Scientist: The target is a DUF4864 domain-containing protein from Opitutae.

Target sequence: MKRICRCLARSLPAVAASLMLALTACSSENSEAAKLKQLERNFRAANQAKTIDPMLALYHLEGAADNTVALLKNALSYELGLPIASIDFEPLSGAPEEQIDYVHDGVTFGPSLPPRYRMRVSYDLKDRFSSLFTIGISPDGNWRIVCAKPKSETLPAPISLSNAPF

Starting minibinder: MLDLEEYKERLEANKDDLEAVQELFDEFKEEADKELAKIKDEEEAIELRHEVLKMVRLFIQVMAERVNAR

Backbone model:
Amino acid sequence: MKRICRCLARSLPAVAASLMLALTACSSENSEAAKLKQLERNFRAANQAKTIDPMLALYHLEGAADNTVALLKNALSYELGLPIASIDFEPLSGAPEEQIDYVHDGVTFGPSLPPRYRMRVSYDLKDRFSSLFTIGISPDGNWRIVCAKPKSETLPAPISLSNAPF
Amino acid sequence: MLDLEEYKERLEANKDDLEAVQELFDEFKEEADKELAKIKDEEEAIELRHEVLKMVRLFIQVMAERVNAR
């Protein structure tokens, strides 16, 4: 079916966008760049919102402990509205905070999504303060900010300490 | 007035006691929210929120280090 369709393939380059998308390594990079740019736009909009809810929506929170979400809300509430100077995407550096891998009370914690990039948000403040987020691709195909969550192979124990409320 | 250096000293003094750090964090947050609520000037509020955010991150880092040390 394939290369007899060479006449079709010539027609296909002229006609079939789906096969051009299937040629696709370049498409994947373009789609990735476009989706990273979308995350940047969403972060800027969320930063200007009246509540932290749009900012929380940028996170992949599925499976995160309540305490993780509570600590995240605390930090985000003070970051909201700080004047952004730039948003940059960087490769993973190997820094310890990228490696969400710890055990507490028999519960193993890991990243909510596989880490892929860092997102550096630099603020227009006197000390050039910045926030450095870890991001990954959610199952819906969108870039999301990574947080800690319990791993499924870990037996239940109080998931309290790093994510304690409180 | 929020005394950031006092909180840093208390945090250092208690950093090996996760429960004490959590209680101190709650105390800090309550006082910080009260001080922020008094500020009407946007630039002044941004400046204090920036300092509060740095403290909140320090608390979270200490709590995370305690968990990692398990």
């Amino acid at each position: 079916m394939k290369r007899i369709c060479r006449c079709l393939a010539r027609s296909l380059p002229a006609v079939a966008a789906s096969l051009m998308l299937a040629l696709t390594a370049c498409s994947s990079e373009n789609s990735e760049a476009a989706k990273l740019k979308q995350l940047e736009r969403n972060f800027r909009a969320a930063n200007q919102a009246k509540t932290i809810d749009p900012m929380l929506a940028l996170y992949h929170l599925e499976g995160a402990a309540d305490n993780t979400v509570a600590l995240l809300k605390n930090a985000l509430s003070y970051e909201l509205g700080l004047p952004i100077a730039s948003i940059d995407f960087e490769p993973l550096s190997g820094a310890p905070e990228e490696q969400i891998d710890y055990v507490h009370d028999g519960v193993t914690f890991g990243p909510s999504l596989p880490p892929r990039y860092r997102m550096r948000v630099s603020y227009d403040l006197k000390d050039r303060f910045s926030s450095l987020f870890t991001i990954g691709i959610s199952p819906d195909g969108n870039w999301r900010i990574v947080c800690a969550k319990p791993k499924s192979e870990t037996l239940p124990a109080p998931i309290s300490l790093s994510n304690a409320p409180f | 007035m929020l005394d950031l250096e006092e909180y840093k000293e208390r945090l250092e003094a208690n950093k090996d006691d996760l429960e004490a750090v959590q209680e101190l964090f709650d105390e800090f947050k309550e006082e910080a929210d009260k001080e922020l609520a008094k500020i009407k000037d946007e630039e002044e509020a941004i400046e204090l929120r920036h300092e509060v955010l740095k403290m909140v991150r320090l608390f979270i880092q200490v709590m995370a280090e305690r968990v990692n040390a398990r």

Colleague: Every structure and binding outcome here comes from computation rather than experiment.

Scientist: Do K29R and K54R together make a better binder?

Colleague: No, a worse one is predicted. Arg29, in binder helix 2, keeps lysine's hydrogen bond to target Asn74. Arg54, in helix 3, keeps the salt bridge to target Asp127 and contact with Phe129. These unchanged contacts don't explain the decline, and the starting design remains our template.

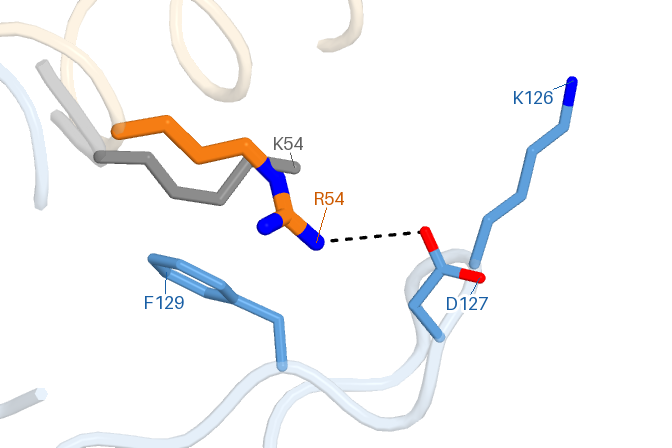
K54R beside target Lys126, Asp127 and Phe129, with the old side chain gray, the new one orange and target residues blue. In every panel, a dashed line is a polar contact in that particular model; the text follows the consensus of the predictions, so the two can differ.

Scientist: Does R70Q leave binding intact?

Colleague: Yes, essentially untouched in the prediction. The binder's terminal arginine only grazes target Val103, and glutamine finds no lasting partner, so little seems at stake. The template stays.

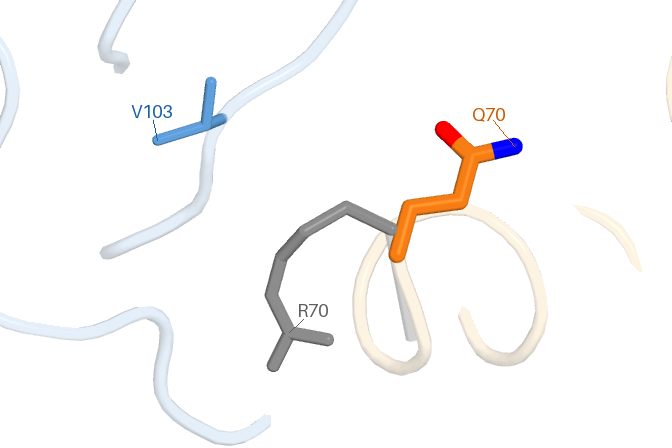
R70Q near target Val103.

Scientist: Say what V67Y does to the interaction.

Colleague: Nothing notable is predicted. In the binder's tail loop, tyrosine rests against target Tyr102 and His104 just as valine does. The ring finds no new partner, and valine stays.

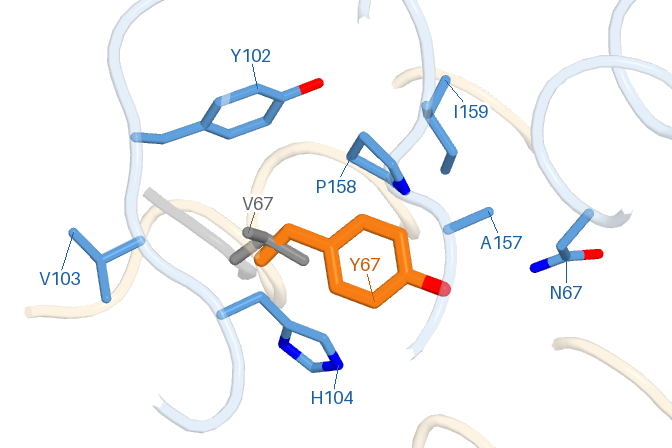
V67Y with target Tyr102, Val103 and His104.

Scientist: Does the K29L variant bind more tightly or more loosely than the template?

Colleague: Neither; predicted binding is about the same. Leucine gives up the hydrogen bond to target Asn74 but lies against it and Tyr78, while binder Ile60 reaches target Leu71. Nonpolar contact may offset the lost bond. Lysine stays.

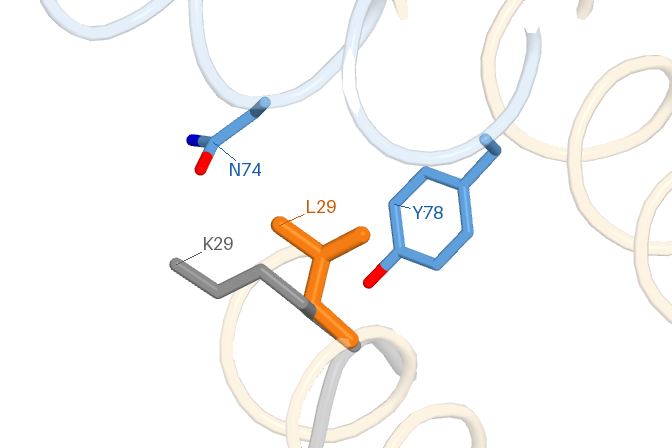
K29L beside target Asn74 and Tyr78.

Scientist: Categorise L11Y with R70Q by its effect on affinity.

Colleague: Predicted affinity-enhancing, so this becomes the template. Neither position 11, in helix 1, nor Gln70 holds a steady target contact. The binder shifts, bringing its Ile60 onto target Leu71 and Ala75 while losing hydrogen bonds to Asn74 and Ser130. Since R70Q alone is neutral, Tyr11 may act indirectly, alone or with Gln70.

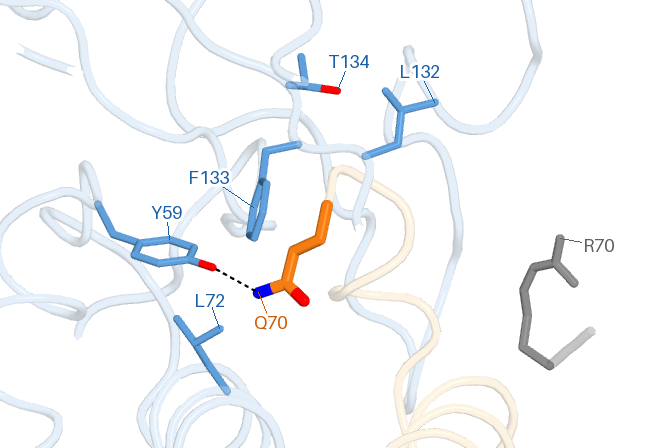
R70Q near target Tyr59, Leu132 and Phe133, with the old binder laid onto the new pose.

Scientist: Do L36Y and R57H make a better binder?

Colleague: No, a far worse one is predicted, with no reliable placement, so both are dropped. Leu36, in binder helix 2, normally meets target Tyr78. Arg57, in helix 3, forms a salt bridge with target Glu79 and a hydrogen bond to Ser131. Shorter, mostly neutral histidine may not manage that, or tyrosine may crowd the site.

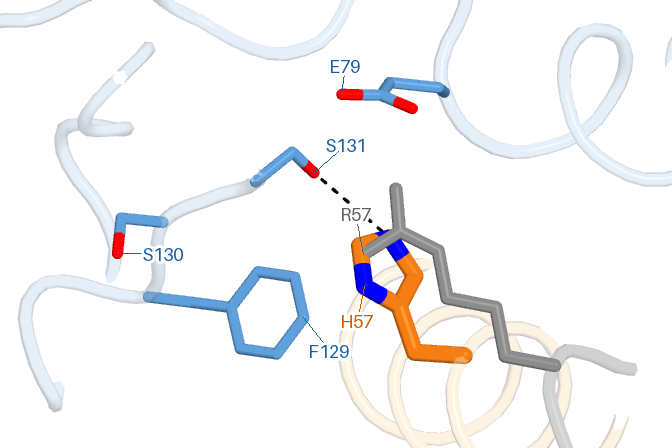
R57H with target Glu79, Phe129 and Ser131.

Scientist: Do L53F and R66H leave binding intact?

Colleague: No, they severely impair predicted binding, and neither is kept. Phe53, in binder helix 3, retains leucine's target partners Ala75, Tyr78, Glu79 and Phe129, but the binder moves and its Arg57 loses the salt bridge. The ring may be too bulky. In the tail, His66 also loses arginine's faint contact with target Tyr102 and His104.

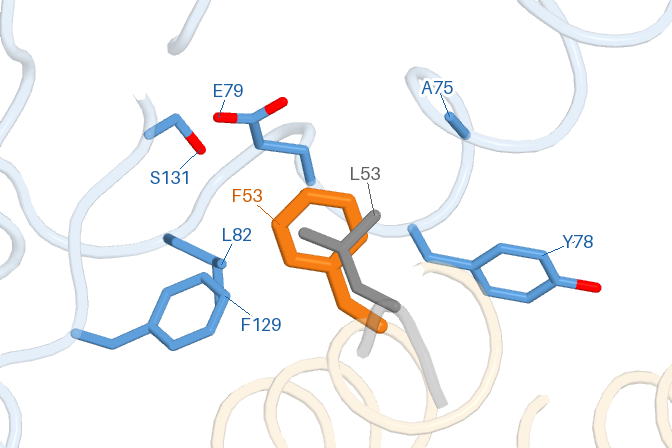
L53F among target Ala75, Tyr78, Glu79 and Phe129.

Scientist: Say what R49H with R66H does to the interaction.

Colleague: It loosens the modelled interaction greatly, so the template stands. Arg49, in binder helix 3, lies against target Tyr78 and hydrogen-bonds to the Leu80 backbone. Histidine only brushes them, perhaps for lack of reach. His66 again has no steady partner, and binder Leu53 slips off target Ala75.

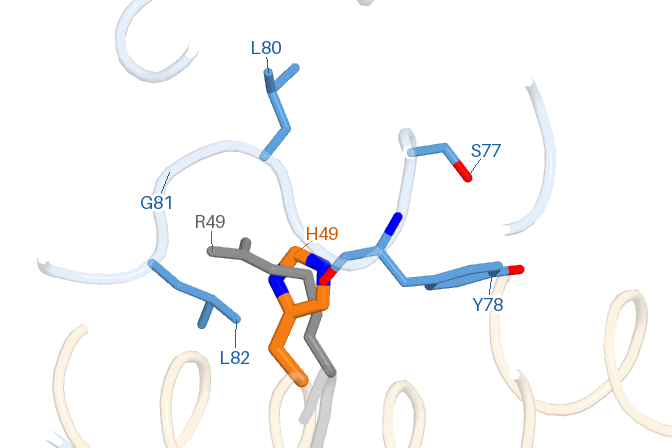
R49H near target Tyr78 and Leu80.

Scientist: Is binding tighter or looser with F25D and V56Q?

Colleague: Far looser in the prediction, with no dependable pose, and both are discarded. Phe25, in binder helix 2, covers target Asn74, while Val56, in helix 3, sits against target Ala75 and Tyr78. Polar replacements are probably costly to bury against this target helix, though their effects can't be separated.

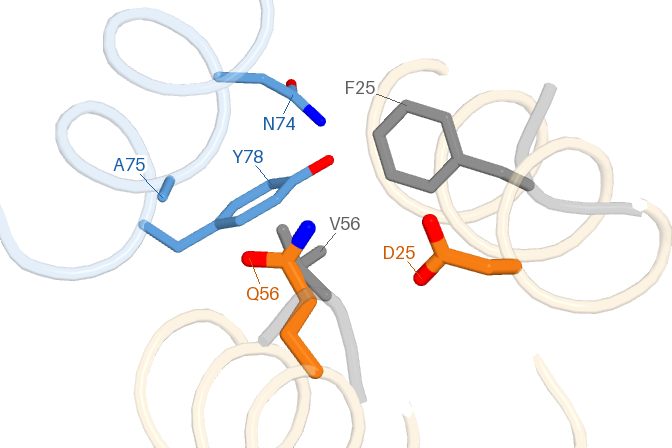
V56Q and F25D beside target Asn74, Ala75 and Tyr78.

Scientist: Categorise E47D with R66Y.

Colleague: Strongly affinity-reducing, as computed, so neither is adopted. Binder Tyr66 gains hydrogen bonds to target Asn67 and Tyr102 and contact with Leu71 and His104. But in helix 3, the shorter Asp47 loses glutamate's salt bridge to target Lys126, and the pose changes. That loss or the shift may outweigh the new contacts.

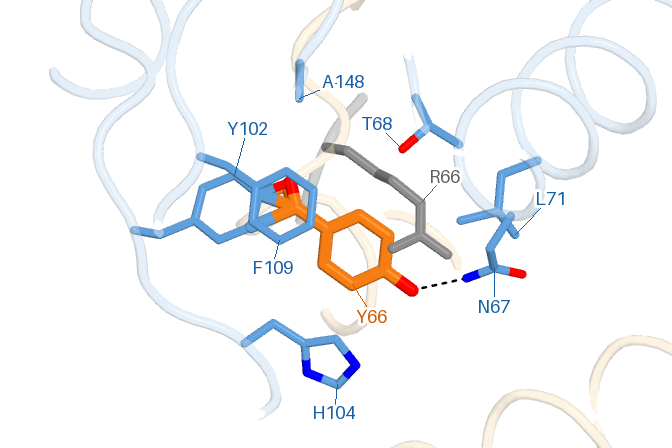
R66Y among target Asn67, Leu71, Tyr102 and His104.

Scientist: Do L36Y and M63N make a better binder?

Colleague: No, the prediction is far worse, with an uncertain pose, so the template holds. Met63, ending binder helix 3, leans on target Leu71, which polar asparagine probably suits poorly. L36Y again enlarges a binder residue facing target Tyr78, making it suspect, but it never appears alone.

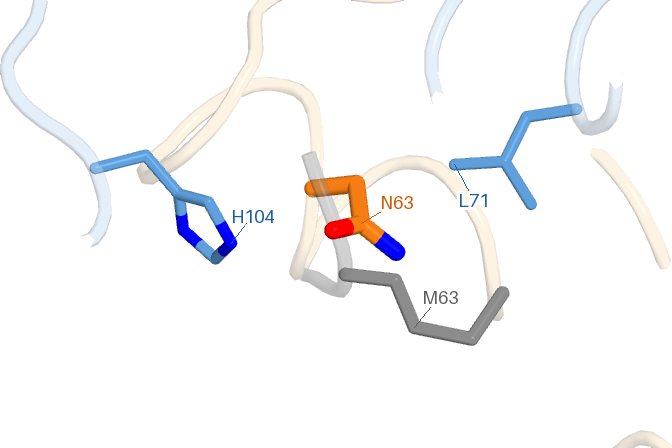
M63N near target Leu71 and His104, with the variant laid onto the earlier design's pose.

Scientist: Do F25I and L53I leave binding intact?

Colleague: No, predicted binding suffers badly, and both are dropped. Binder Ile25 loses phenylalanine's contact with target Asn74, and binder Ile53 loses target Ala75 as the pose shifts. Isoleucine branches close to the backbone, so shape may matter here as well as hydrophobicity.

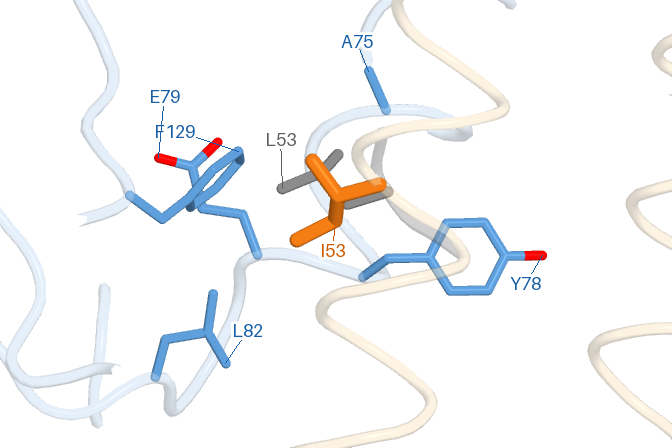
L53I among target Ala75, Tyr78, Glu79 and Phe129.

Scientist: Say what R49F does to the interaction.

Colleague: It sharply loosens the predicted interaction, leaving no trustworthy pose. This edit stands alone, so binder position 49 matters in itself. Phenylalanine cannot donate arginine's hydrogen bond to the target Leu80 backbone, a likely cause. Arginine stays.

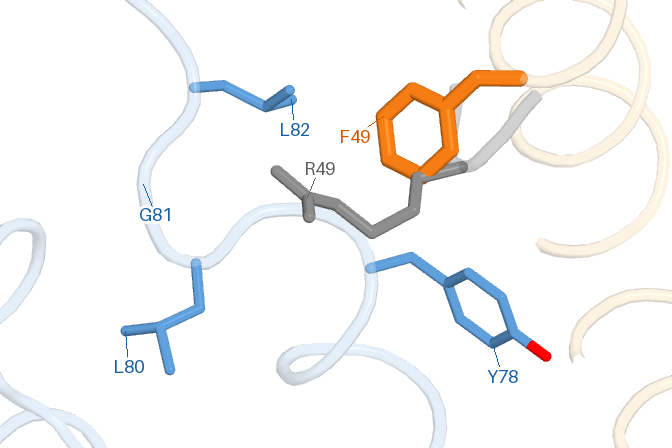
R49F beside target Tyr78, Leu80 and Gly81.

Scientist: Does the variant with R49L and R66L bind more tightly or more loosely?

Colleague: Much more loosely, by prediction, again without a settled pose, so the template is unchanged. Binder Leu49 also lacks a side-chain donor for target Leu80. Replacing binder Arg66, despite its faint contact with target Tyr102 and His104, may contribute too.

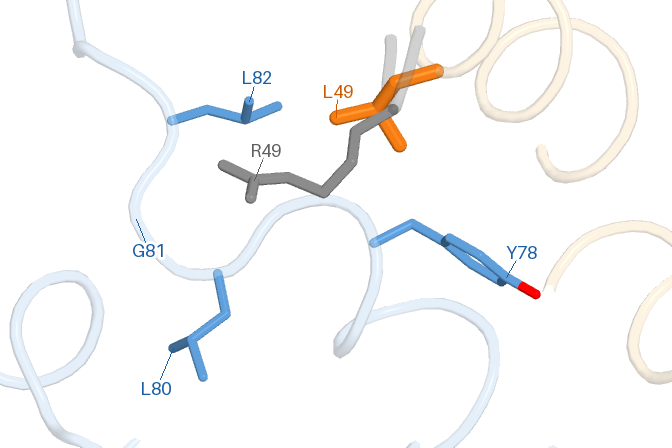
R49L beside target Tyr78, Leu80 and Gly81.

Scientist: Categorise A64G.

Colleague: Affinity-enhancing in the model, making it the new template. Position 64, where the binder's tail begins, keeps its backbone hydrogen bond to target Tyr102. As the pose adjusts, binder Met63 gains a backbone hydrogen bond to target Asn67, and binder Glu65 meets target Leu71. Glycine's flexibility plausibly lets the tail settle.

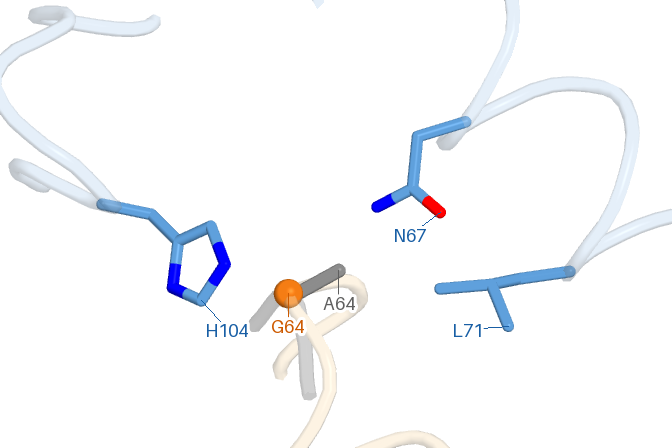
A64G near target Asn67, Leu71 and His104.

Scientist: Do E65A and Q70Y make a better binder?

Colleague: Yes, a better one is predicted, and both join the template. Binder Ala65 keeps target Leu71 and adds Thr68, perhaps fitting better without glutamate's charge and length. Binder Tyr70 trades glutamine's hydrogen bond to target Tyr59 for contact with Ser131, and binder Ala69 pairs backbone to backbone with target Leu132. Either edit could be responsible.

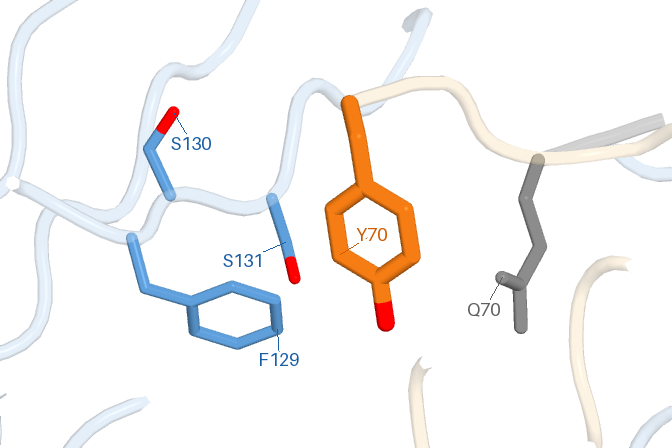
Q70Y near target Phe129, Ser130 and Ser131, with the old binder laid onto the new pose.

Scientist: Do F25Y and R49K leave binding intact?

Colleague: Yes, predicted binding is essentially unchanged, so the template stays. Binder Tyr25 retains an aromatic ring, touches target Leu71 and hydrogen-bonds to Asn74. Binder Lys49 preserves the bond to the target Leu80 backbone, consistent with that site wanting a long, positive donor.

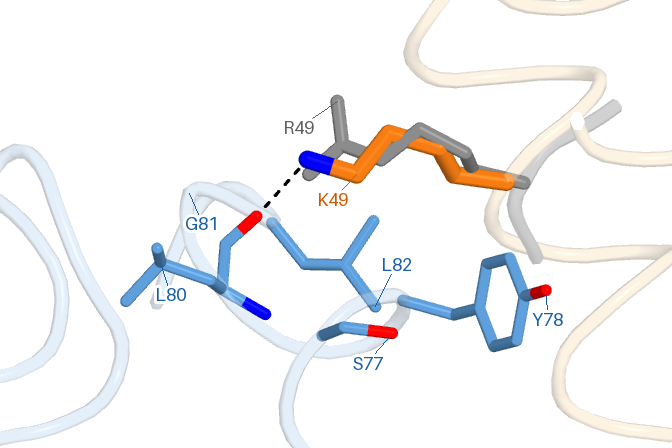
R49K beside target Tyr78 and Leu80.

Scientist: Which design is best overall?

Colleague: The one carrying L11Y, A64G, E65A and R70Y relative to the start. Its predicted binding is far better, with a confidently modelled interface.

Final sequence: MLDLEEYKERYEANKDDLEAVQELFDEFKEEADKELAKIKDEEEAIELRHEVLKMVRLFIQVMGARVNAY

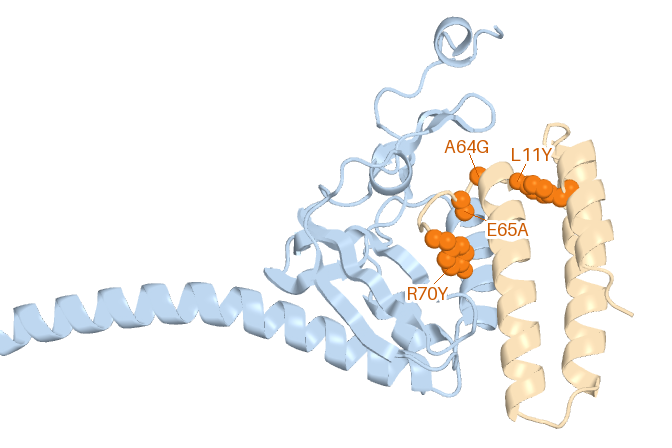
The final complex, with the target pale blue, the binder pale orange and side chains differing from the start as orange spheres.

Scientist: What does this target want from a binder?

Colleague: The predictions favor a nonpolar face against the target helix bearing Leu71, Ala75 and Tyr78, supplied by binder Leu36, Leu53, Val56, Ile60 and Met63, with an aromatic residue at 25 beside target Asn74. They favor arginine or lysine at binder position 49 for the target Leu80 backbone, and Arg57 for target Glu79 and Ser131.

In the binder's tail, they favor small residues at 64 and 65 and a tyrosine at 70, alongside backbone pairing with target Leu132. Tyr11 accompanies a gain that direct contacts don't explain.

They disfavor losing the long donor at binder position 49. More tentatively, since the evidence comes from paired edits, they disfavor polar or reshaped side chains on the nonpolar face, shortening binder Glu47 and replacing Arg57 or Arg66.